Scientist: The target is the protein with UniProt accession P56860.

Its sequence is: MMTAEVRTPEQGGGPLTTEPRAPRSAPGHADASAPAFGPETDPRDIIRWALAAHPDLLMPSAFNLNGVVLLDLAAQAGYRGEVVFVDTGYHFPETLATRDRLESRYPELTFVTLNAGASPDDGQTPPDLYASDPDACCAARKVDPLQRYLKEQGPSALLNARSRDQASTRADIPFVEEGGARRRVNPLAHWTREQLEAYAAEHDLPVNPLYFDGFLSIGCWPCTRAVKPGEDARAGRWAGKGKTECGLWQGENKL

The starting antibody Fv is: VH: QVQLVQSGAEVKKPGASVKLSCKASGYTFTYYYINWVRQAPGKGLEWIARINPFGGSTYYNEKFKGRATLTADKSTSTAYMQLSSLRSEDTAVYFCARDHWYKGMDVWGQGTTVTVSS VL: DIVMTQSPSSLSASVGDRVTITCKASQDIHNQVAWYQQKPGKAPKALIYAASSLQSGVPDRFTGSGSGTDFTLTISSLQPEDFADYFCQQYNSEPYTFGGGTKVEIK

A model of the two together, with the target as the first chain:
């Protein structure tokens, strides 16, 4: 019997048909090789590759200019995962408002807020630790909560918003970093501040209002100031403390 | 000093168009949205639309879509609103206001009265 | 569209009185609420942004509070210059919408 025309819709078209598997790339496997990415590569293509190679991809964000741009590009590229934010208890009200606006704008994403403690006066962290020992403050209120969450969730890769143009300490970051507990993907590695600003303006992105008051790198309010003309963008971070990066990107605790 | 200065009063007949201007000074024009808000005599405030002067992107209240057109000239720091197919119910004072998405509409122009009568 | 329900529509008060005006949003708008004062024939003047933050130059007798859907403007001791119309406005999402207004009149 020739049954070529007898394609039963119930067998082939019903809601119980198995969804087609994701395109062959083995889902979430670290042995998928990164393509040769260059300065001209569309960040969305990098993100699409990362999603195919790492279905468990997570995006930590502090909602700075880079992070807001990455979030928009990731949503366009099909990211539907978590956006993980650490509430240190010391964020500017402007930063918290930026998170709230982004949550409203991207209902398809899951915004996860990790609490370092109830407030700056949580009774477990010495008062004024940010002034006396900023490394210990950053470890207790930012690095440790994020590392605990990542250990619990176990993602094989992170989607990070770092770019080479942010500061001299970041001049050599690659598109994909191997090593450590997980792969780190930097789709914006080669974007300039001017490209980020233009993108954000073109797409009406909610950029932290402090950025327009000269706060070119925004962290916790005790450790952040506006930069002076001619200074490095991160010169306002931990001014006078000898610290230039938080522990998230340094040593064996590197994300 | 941050300031928005609007064009003068207009008297129009039904079916006509009007183009209102809003000149900004004292700040970086492309860093803030310009909103247009109207108030009919004895009535409340009604949001019409906004423009981002940086790239010209707009968002219109559905009620005015197709009739209102917002533009901005970066070289003169001036925003414009054209309202077409005027009706008597368009009689109102029209305000421009700058905002940054976080601080709301912190500076307002003085308003332009538009009267539409046969 | 997000509906802002403002009450009362009018009230009468004396100098020195404490005045309270409320707004209720039809959905969660976090703290993305502004309050404006308007005198006859004048443009609105910004008083409060982000539900509780004072605009520059606004006296501290003006207090904003609330989050989510319920918001309040309080004038702790009414002054002669405070007799005006007051409006709340959400800017959480476009289209931006205003409350119907509250006329504060001298008793």
């Amino acid at each position: 019997m020739m049954t070529a025309e007898v394609r039963t819709p119930e067998q082939g078209g019903g809601p119980l048909t198995t969804e087609p598997r994701a395109p062959r790339s083995a889902p979430g496997h670290a042995d998928a090789s990164a393509p040769a990415f260059g300065p001209e590569t569309d960040p969305r293509d990098i993100i699409r590759w990362a999603l195919a190679a790492h279905p468990d991809l997570l995006m930590p964000s502090a909602f700075n200019l880079n992070g807001v741009v990455l979030l928009d590009l990731a949503a366009q590229a099909g990211y539907r995962g978590e956006v993980v934010f650490v509430d240190t208890g010391y964020h500017f009200p402007e930063t918290l408002a930026t998170r709230d606006r982004l949550e409203s704008r991207y209902p398809e994403l899951t915004f996860v807020t990790l609490n370092a403690g109830a407030s700056p006066d949580d009774g477990q962290t010495p008062p004024d630790l940010y002034a006396s020992d900023p490394d210990a403050c950053c470890a207790a209120r930012k690095v440790d909560p994020l590392q605990r969450y990542l250990k619990e969730q176990g993602p094989s890769a992170l989607l990070n918003a770092r770019s080479r143009d942010q500061a001299s300490t970041r001049a050599d970051i690659p598109f994909v970093e191997e090593g450590g507990a997980r792969r780190r993907v930097n789709p914006l590695a080669h974007w300039t501040r001017e490209q980020l600003e233009a993108y954000a303006a073109e797409h009406d992105l909610p950029v932290n209002p402090l950025y327009f008051d000269g706060f070119l790198s925004i962290g916790c309010w005790p450790c952040t100031r506006a930069v002076k003309p001619g200074e490095d963008a991160r010169a306002g971070r931990w001014a006078g403390k000898g610290k230039t990066e938080c522990g998230l990107w340094q040593g064996e605790n590197k994300l | 000093q941050v300031q928005l200065v609007q064009s003068g009063a207009e008297v129009k007949k039904p079916g006509a168009s009007v183009k209102l201007s809003c000149k900004a000074s004292g700040y970086t024009f492309t860093y803030y949205y310009i909103n247009w808000v109207r108030q009919a005599p004895g009535k409340g405030l009604e949001w019409i639309a906004r423009i981002n002067p940086f790239g010209g992107s707009t968002y219109y209240n559905e009620k005015f879509k197709g009739r209102a057109t917002l533009t901005a000239d970066k070289s003169t720091s001036t925003a414009y609103m054209q309202l077409s197919s005027l009706r008597s119910e368009d009689t109102a004072v029209y305000f421009c206001a700058r905002d940054h998405w976080y601080k709301g509409m912190d500076v307002w122009g003085q308003g332009t009265t538009v009267t539409v009568s046969s | 569209d997000i509906v802002m329900t403002q009450s009362p529509s009018s009230l009468s008060a004396s100098v020195g009185d404490r005045v309270t005006i409320t707004c209720k949003a039809s959905q969660d708008i976090h703290n993305q609420v502004a309050w404006y004062q308007q005198k006859p024939g004048k443009a609105p003047k910004a008083l409060i942004y982000a539900a509780s933050s004072l605009q520059s130059g606004v006296p501290d007798r003006f207090t904003g509070s609330g989050s989510g859907t319920d918001f309040t403007l309080t004038i702790s001791s009414l002054q002669p210059e405070d007799f005006a119309d007051y409006f709340c406005q959400q800017y959480n999402s476009e289209p931006y919408t205003f409350g119907g207004g509250t006329k504060v009149e001298i008793k």

Colleague: Every structure and binding effect here is computed, not measured.

Scientist: Numbering sequentially along each chain, should VH F54V be considered a gain-of-binding mutant?

Colleague: No, it is predicted to lose binding. In the parent, VH Phe54 in CDR-H2 rests against target Ala198 and Ala201. With valine, the Fv has no reliable placement on the target. The short, branched side chain probably cannot cover those alanines as a ring does. Phenylalanine stays.

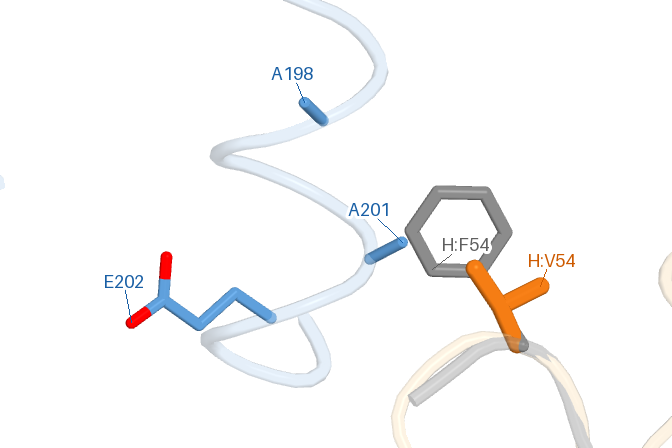
VH F54V beside target Ala198, Ala201 and Glu202, with the old side chain gray, the new one orange and target residues blue. Throughout, dashed lines are the polar contacts of just the one model drawn; the discussion ignores those that don't recur across predictions.

Scientist: Does the VH F54M mutant bind less well than the parent?

Colleague: Yes, less well in the prediction, so the parent stands. Methionine is longer than valine and also hydrophobic, yet the binding mode is again uncertain. That suggests the target's alanine patch prefers a broad, rigid ring to a flexible chain.

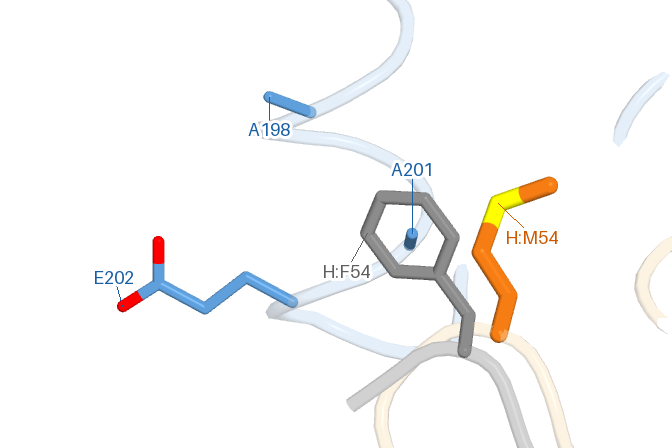
VH F54M near target Ala198, Ala201 and Glu202.

Scientist: Does VH W101D make the binder stick better?

Colleague: No, predicted binding is far worse, and tryptophan stays. VH Trp101 in CDR-H3 lies against target Ala97, Thr98, Arg101, Pro206, Val207 and Pro209. It hydrogen bonds to the backbone of target Val207, while its own backbone bonds to target Arg101. The mutant finds no convincing pose, presumably because a small, charged aspartate cannot fill that space and is costly to bury.

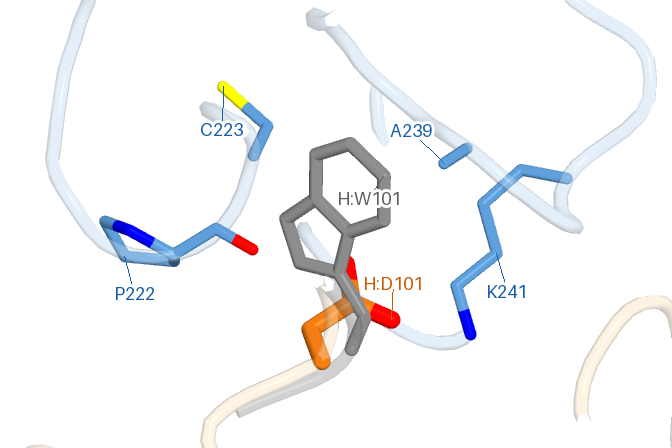
VH W101D, with the parent overlaid on the mutant's pose, near target Pro222, Cys223, Ala239 and Lys241.

Scientist: Would you classify VH F54W as affinity-enhancing, affinity-reducing or neutral?

Colleague: Affinity-enhancing, as modelled, and it becomes the parent. Where phenylalanine touches target Ala198 and Ala201, tryptophan spans Glu197, Ala200, Ala201, Val207 and Phe212. VH Ser57 also settles against target Asp204, and VH Tyr102 against target Pro93. In exchange, VH Asn52 loses its hydrogen bond to the target Ala201 backbone, and VH Trp101 its packing with target Val207. The wider aromatic face seems to outweigh those losses, which fits the valine and methionine results.

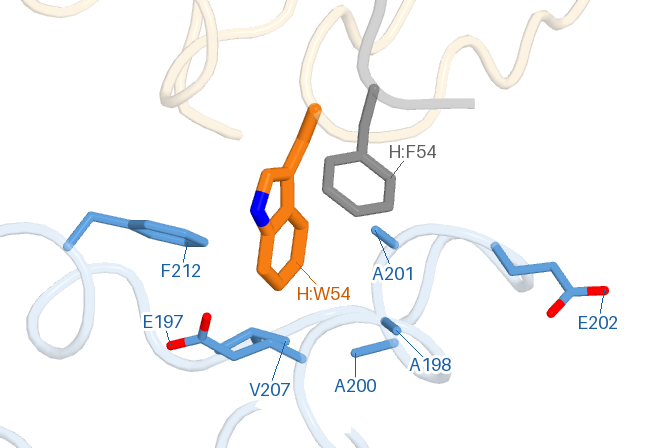
VH F54W among target Glu197, Ala198, Ala200, Ala201, Val207 and Phe212.

Scientist: Do VH H100Q and VH W101I together give a gain of binding?

Colleague: No, they are expected to lose a great deal, and neither is kept. In the parent, VH His100 touches target Pro209 and Phe212, while VH Trp101 reaches from target Ala97 and Arg101 across to Pro209. The mutant cannot be placed with confidence. Removing both CDR-H3 rings probably strips away too much packing, though the blame cannot be divided between them.

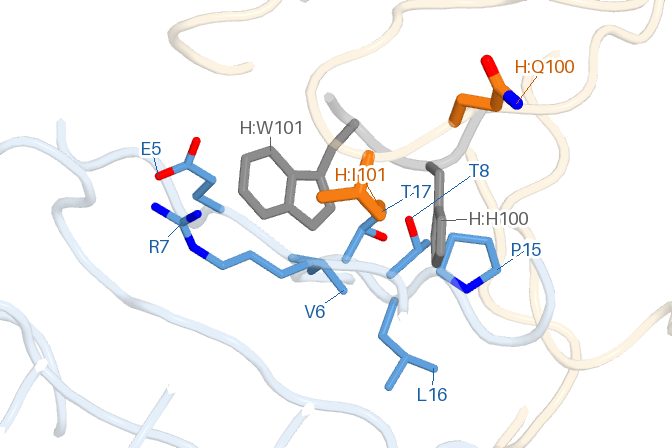
VH H100Q and VH W101I, with the parent overlaid on the mutant's pose, near target Glu5 to Thr8 and Pro15 to Thr17.

Scientist: Does the mutant with VH S57K and VL H30N bind less well than the parent?

Colleague: Yes, far less well by prediction, so both are dropped. VH Ser57 in CDR-H2 touches and hydrogen bonds to target Asp204, and VL His30 in CDR-L1 leans on target Asp100. No dependable pose emerges for the mutant. Lysine may be too long despite its complementary charge, or asparagine may sacrifice the histidine's packing.

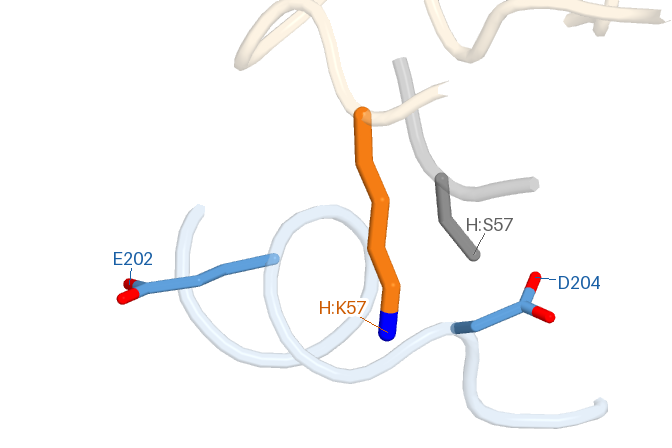
VH S57K beside target Glu202 and Asp204.

Scientist: Does combining VH R50H with VH H100Q make the binder stick better?

Colleague: No, computed binding is much worse, and the parent is unchanged. VH Arg50 in CDR-H2 forms a salt bridge with target Asp204, which a shorter, mostly neutral histidine is unlikely to maintain. Glutamine meanwhile removes the ring facing target Pro209 and Phe212. The mutant's pose is uncertain, and either mutation could be responsible.

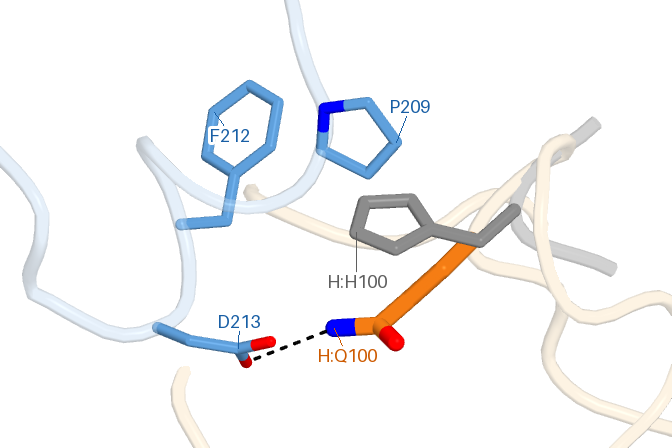
VH H100Q near target Pro209, Phe212 and Asp213.

Scientist: Is VH S57D affinity-enhancing, affinity-reducing or neutral?

Colleague: Strongly affinity-reducing in the prediction, so serine stays. The mutation replaces a hydrogen-bond partner of target Asp204 with another negative charge. Repulsion is a plausible cause, although there is no trustworthy pose to confirm it. Both replacements here are also larger than serine, so space may matter too.

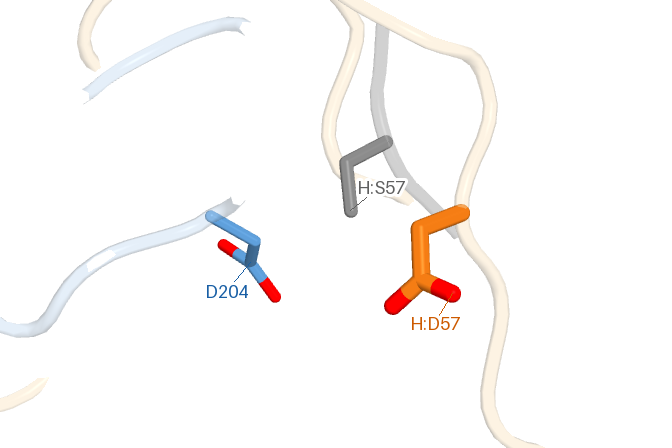
VH S57D beside target Asp204.

Scientist: Should VH H100R with VL H30R count as a gain-of-binding mutant?

Colleague: Yes, it is predicted to gain binding, and both mutations carry forward. VH Arg100 preserves the packing against target Pro209 and Phe212, adding a hydrogen bond to the Pro209 backbone and a salt bridge with Asp213. VL Arg30 still touches target Asp100, and now forms a salt bridge with Glu103 and a hydrogen bond with Ser104. Long, positive side chains appear to reach acids that the histidines miss, but this mutant alone cannot apportion the credit.

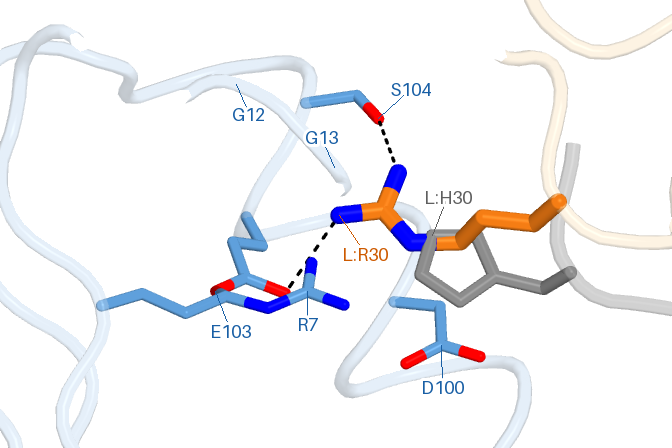
VL H30R with target Asp100, Glu103 and Ser104.

Scientist: Does VH G55Y bind less well than this parent?

Colleague: Yes, far less well as modelled, so glycine is retained. VH Gly55, next to Trp54 in CDR-H2, only grazes target Ala201, and with tyrosine the Fv has no clear binding mode. So faint a contact does not explain the loss. Perhaps there is no room for a ring, or the loop needs a backbone shape that glycine allows.

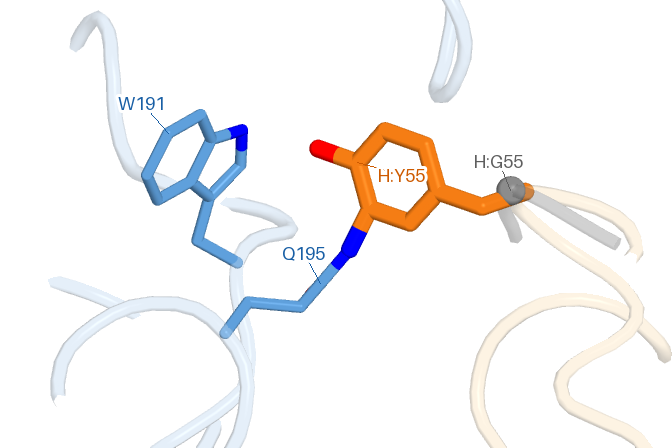
VH G55Y, with the parent overlaid on the mutant's pose, near target Trp191 and Gln195.

Scientist: Does VL Q32Y help the binder stick to the target?

Colleague: Yes, it improves predicted binding and joins the parent. Before the mutation, VL Gln32 in CDR-L1 has no consistent contact with the target. Tyrosine lies against target Ala97 and Asp100 and hydrogen bonds to Asp100, though VH Trp101 loses contact with target Pro206. A ring tipped with a hydroxyl seems well suited to a helix face offering both a methyl group and a carboxylate.

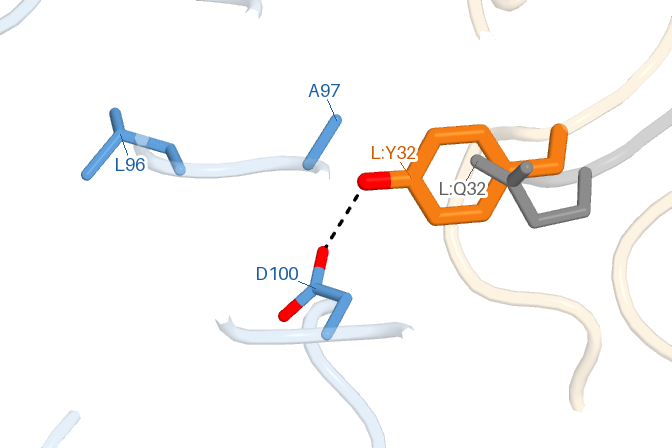
VL Q32Y beside target Leu96, Ala97 and Asp100.

Scientist: How would you classify the effect of VH R100H on affinity?

Colleague: It is predicted to be affinity-reducing, so arginine stays. Histidine still touches target Pro209 but gives up Phe212 and the salt bridge with Asp213. VH Ser57 gains a hydrogen bond to target Asp204, while VH Tyr33 stops packing there and VL Arg30 loses its bond to target Ser104. This reversion isolates VH Arg100 and indicates that it contributes in its own right, probably through both reach and charge.

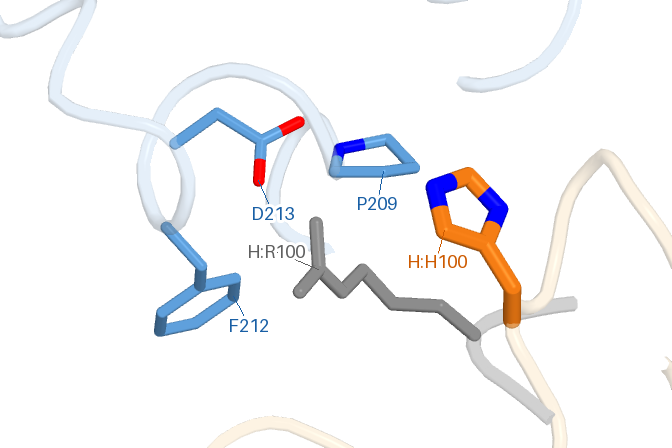
VH R100H near target Pro209, Phe212 and Asp213.

Scientist: Is VH N52K with VL R30Y a gain-of-binding mutant?

Colleague: No, a large loss is predicted, and neither mutation is kept. In the parent, VH Asn52 in CDR-H2 hydrogen bonds to target Asp204, while VL Arg30 forms salt bridges with target Asp100 and Glu103 and a hydrogen bond with Ser104. The mutant's placement is unreliable. Tyrosine cannot make those salt bridges, and lysine may crowd the groups around target Asp204, but the effects cannot be separated.

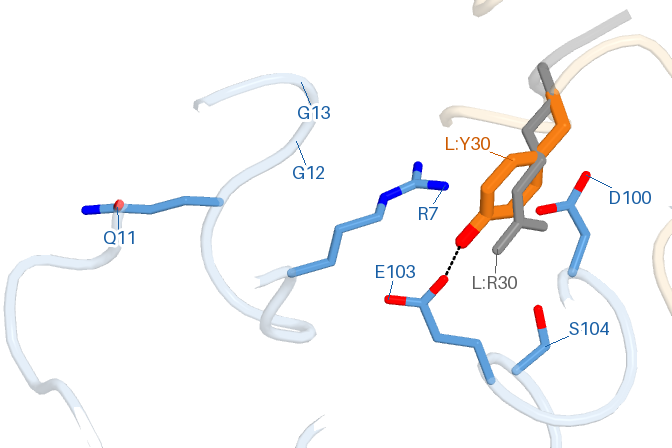
VL R30Y with target Asp100, Glu103 and Ser104.

Scientist: Does VH Y33K bind less well than the parent?

Colleague: Yes, it is expected to bind less well, so tyrosine stays. VH Tyr33 in CDR-H1 hydrogen bonds to target Arg101 and Asp204 and rests against the latter. Lysine forms a salt bridge with target Asp204, but VH Arg50 loses its own, and VH Arg100 no longer packs against target Pro209 and Phe212. New contacts from VH Tyr32 to target Phe212 and Asp213, and from VL Tyr96 to target Arg101, apparently do not compensate. The lysine seems to displace an existing salt bridge while costing packing.

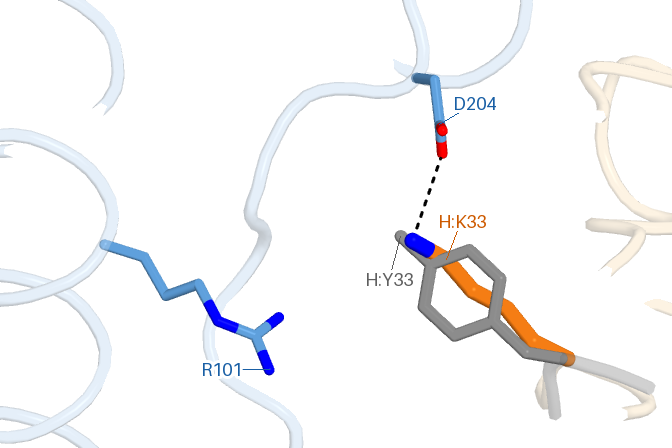
VH Y33K beside target Arg101 and Asp204.

Scientist: Which design is best overall?

Colleague: The one carrying VH F54W, VH H100R, VL H30R and VL Q32Y. It is predicted to bind far better than the starting Fv, with a confidently modelled interface.

Its sequence is: VH: QVQLVQSGAEVKKPGASVKLSCKASGYTFTYYYINWVRQAPGKGLEWIARINPWGGSTYYNEKFKGRATLTADKSTSTAYMQLSSLRSEDTAVYFCARDRWYKGMDVWGQGTTVTVSS VL: DIVMTQSPSSLSASVGDRVTITCKASQDIRNYVAWYQQKPGKAPKALIYAASSLQSGVPDRFTGSGSGTDFTLTISSLQPEDFADYFCQQYNSEPYTFGGGTKVEIK

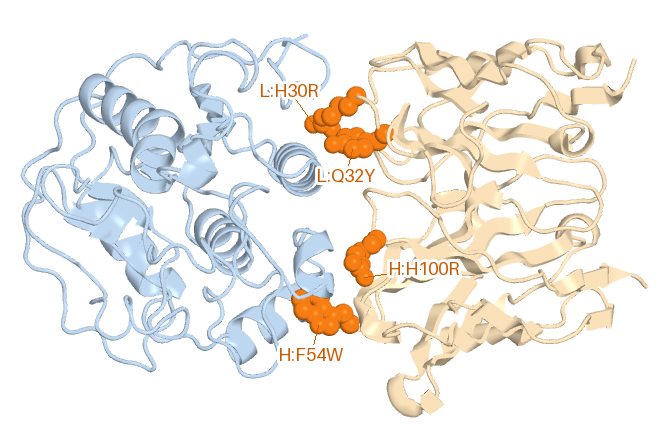
The whole final complex, with the target pale blue, the binder pale orange and side chains that differ from the start as orange spheres.

Scientist: What does this target want from a binder?

Colleague: The predictions favor large aromatics against its helices: VH Trp54 over target Ala200, Ala201 and Phe212, and VH Trp101 and VL Tyr32 around target Ala97. They also favor arginines that reach its acids, with VH Arg100 at target Asp213 and VL Arg30 at target Asp100 and Glu103, although the VL arginine's contribution is never isolated. Around target Asp204, they favor keeping the polar cluster of VH Tyr33, Arg50, Asn52 and Ser57 intact.

They argue against non-aromatic replacements at VH 54 or 101, bulk at VH Gly55 and a negative charge at VH 57. Positive charge is no general remedy either: every mutant with a lysine substituted into that polar cluster, alone or alongside another mutation, is predicted to bind worse.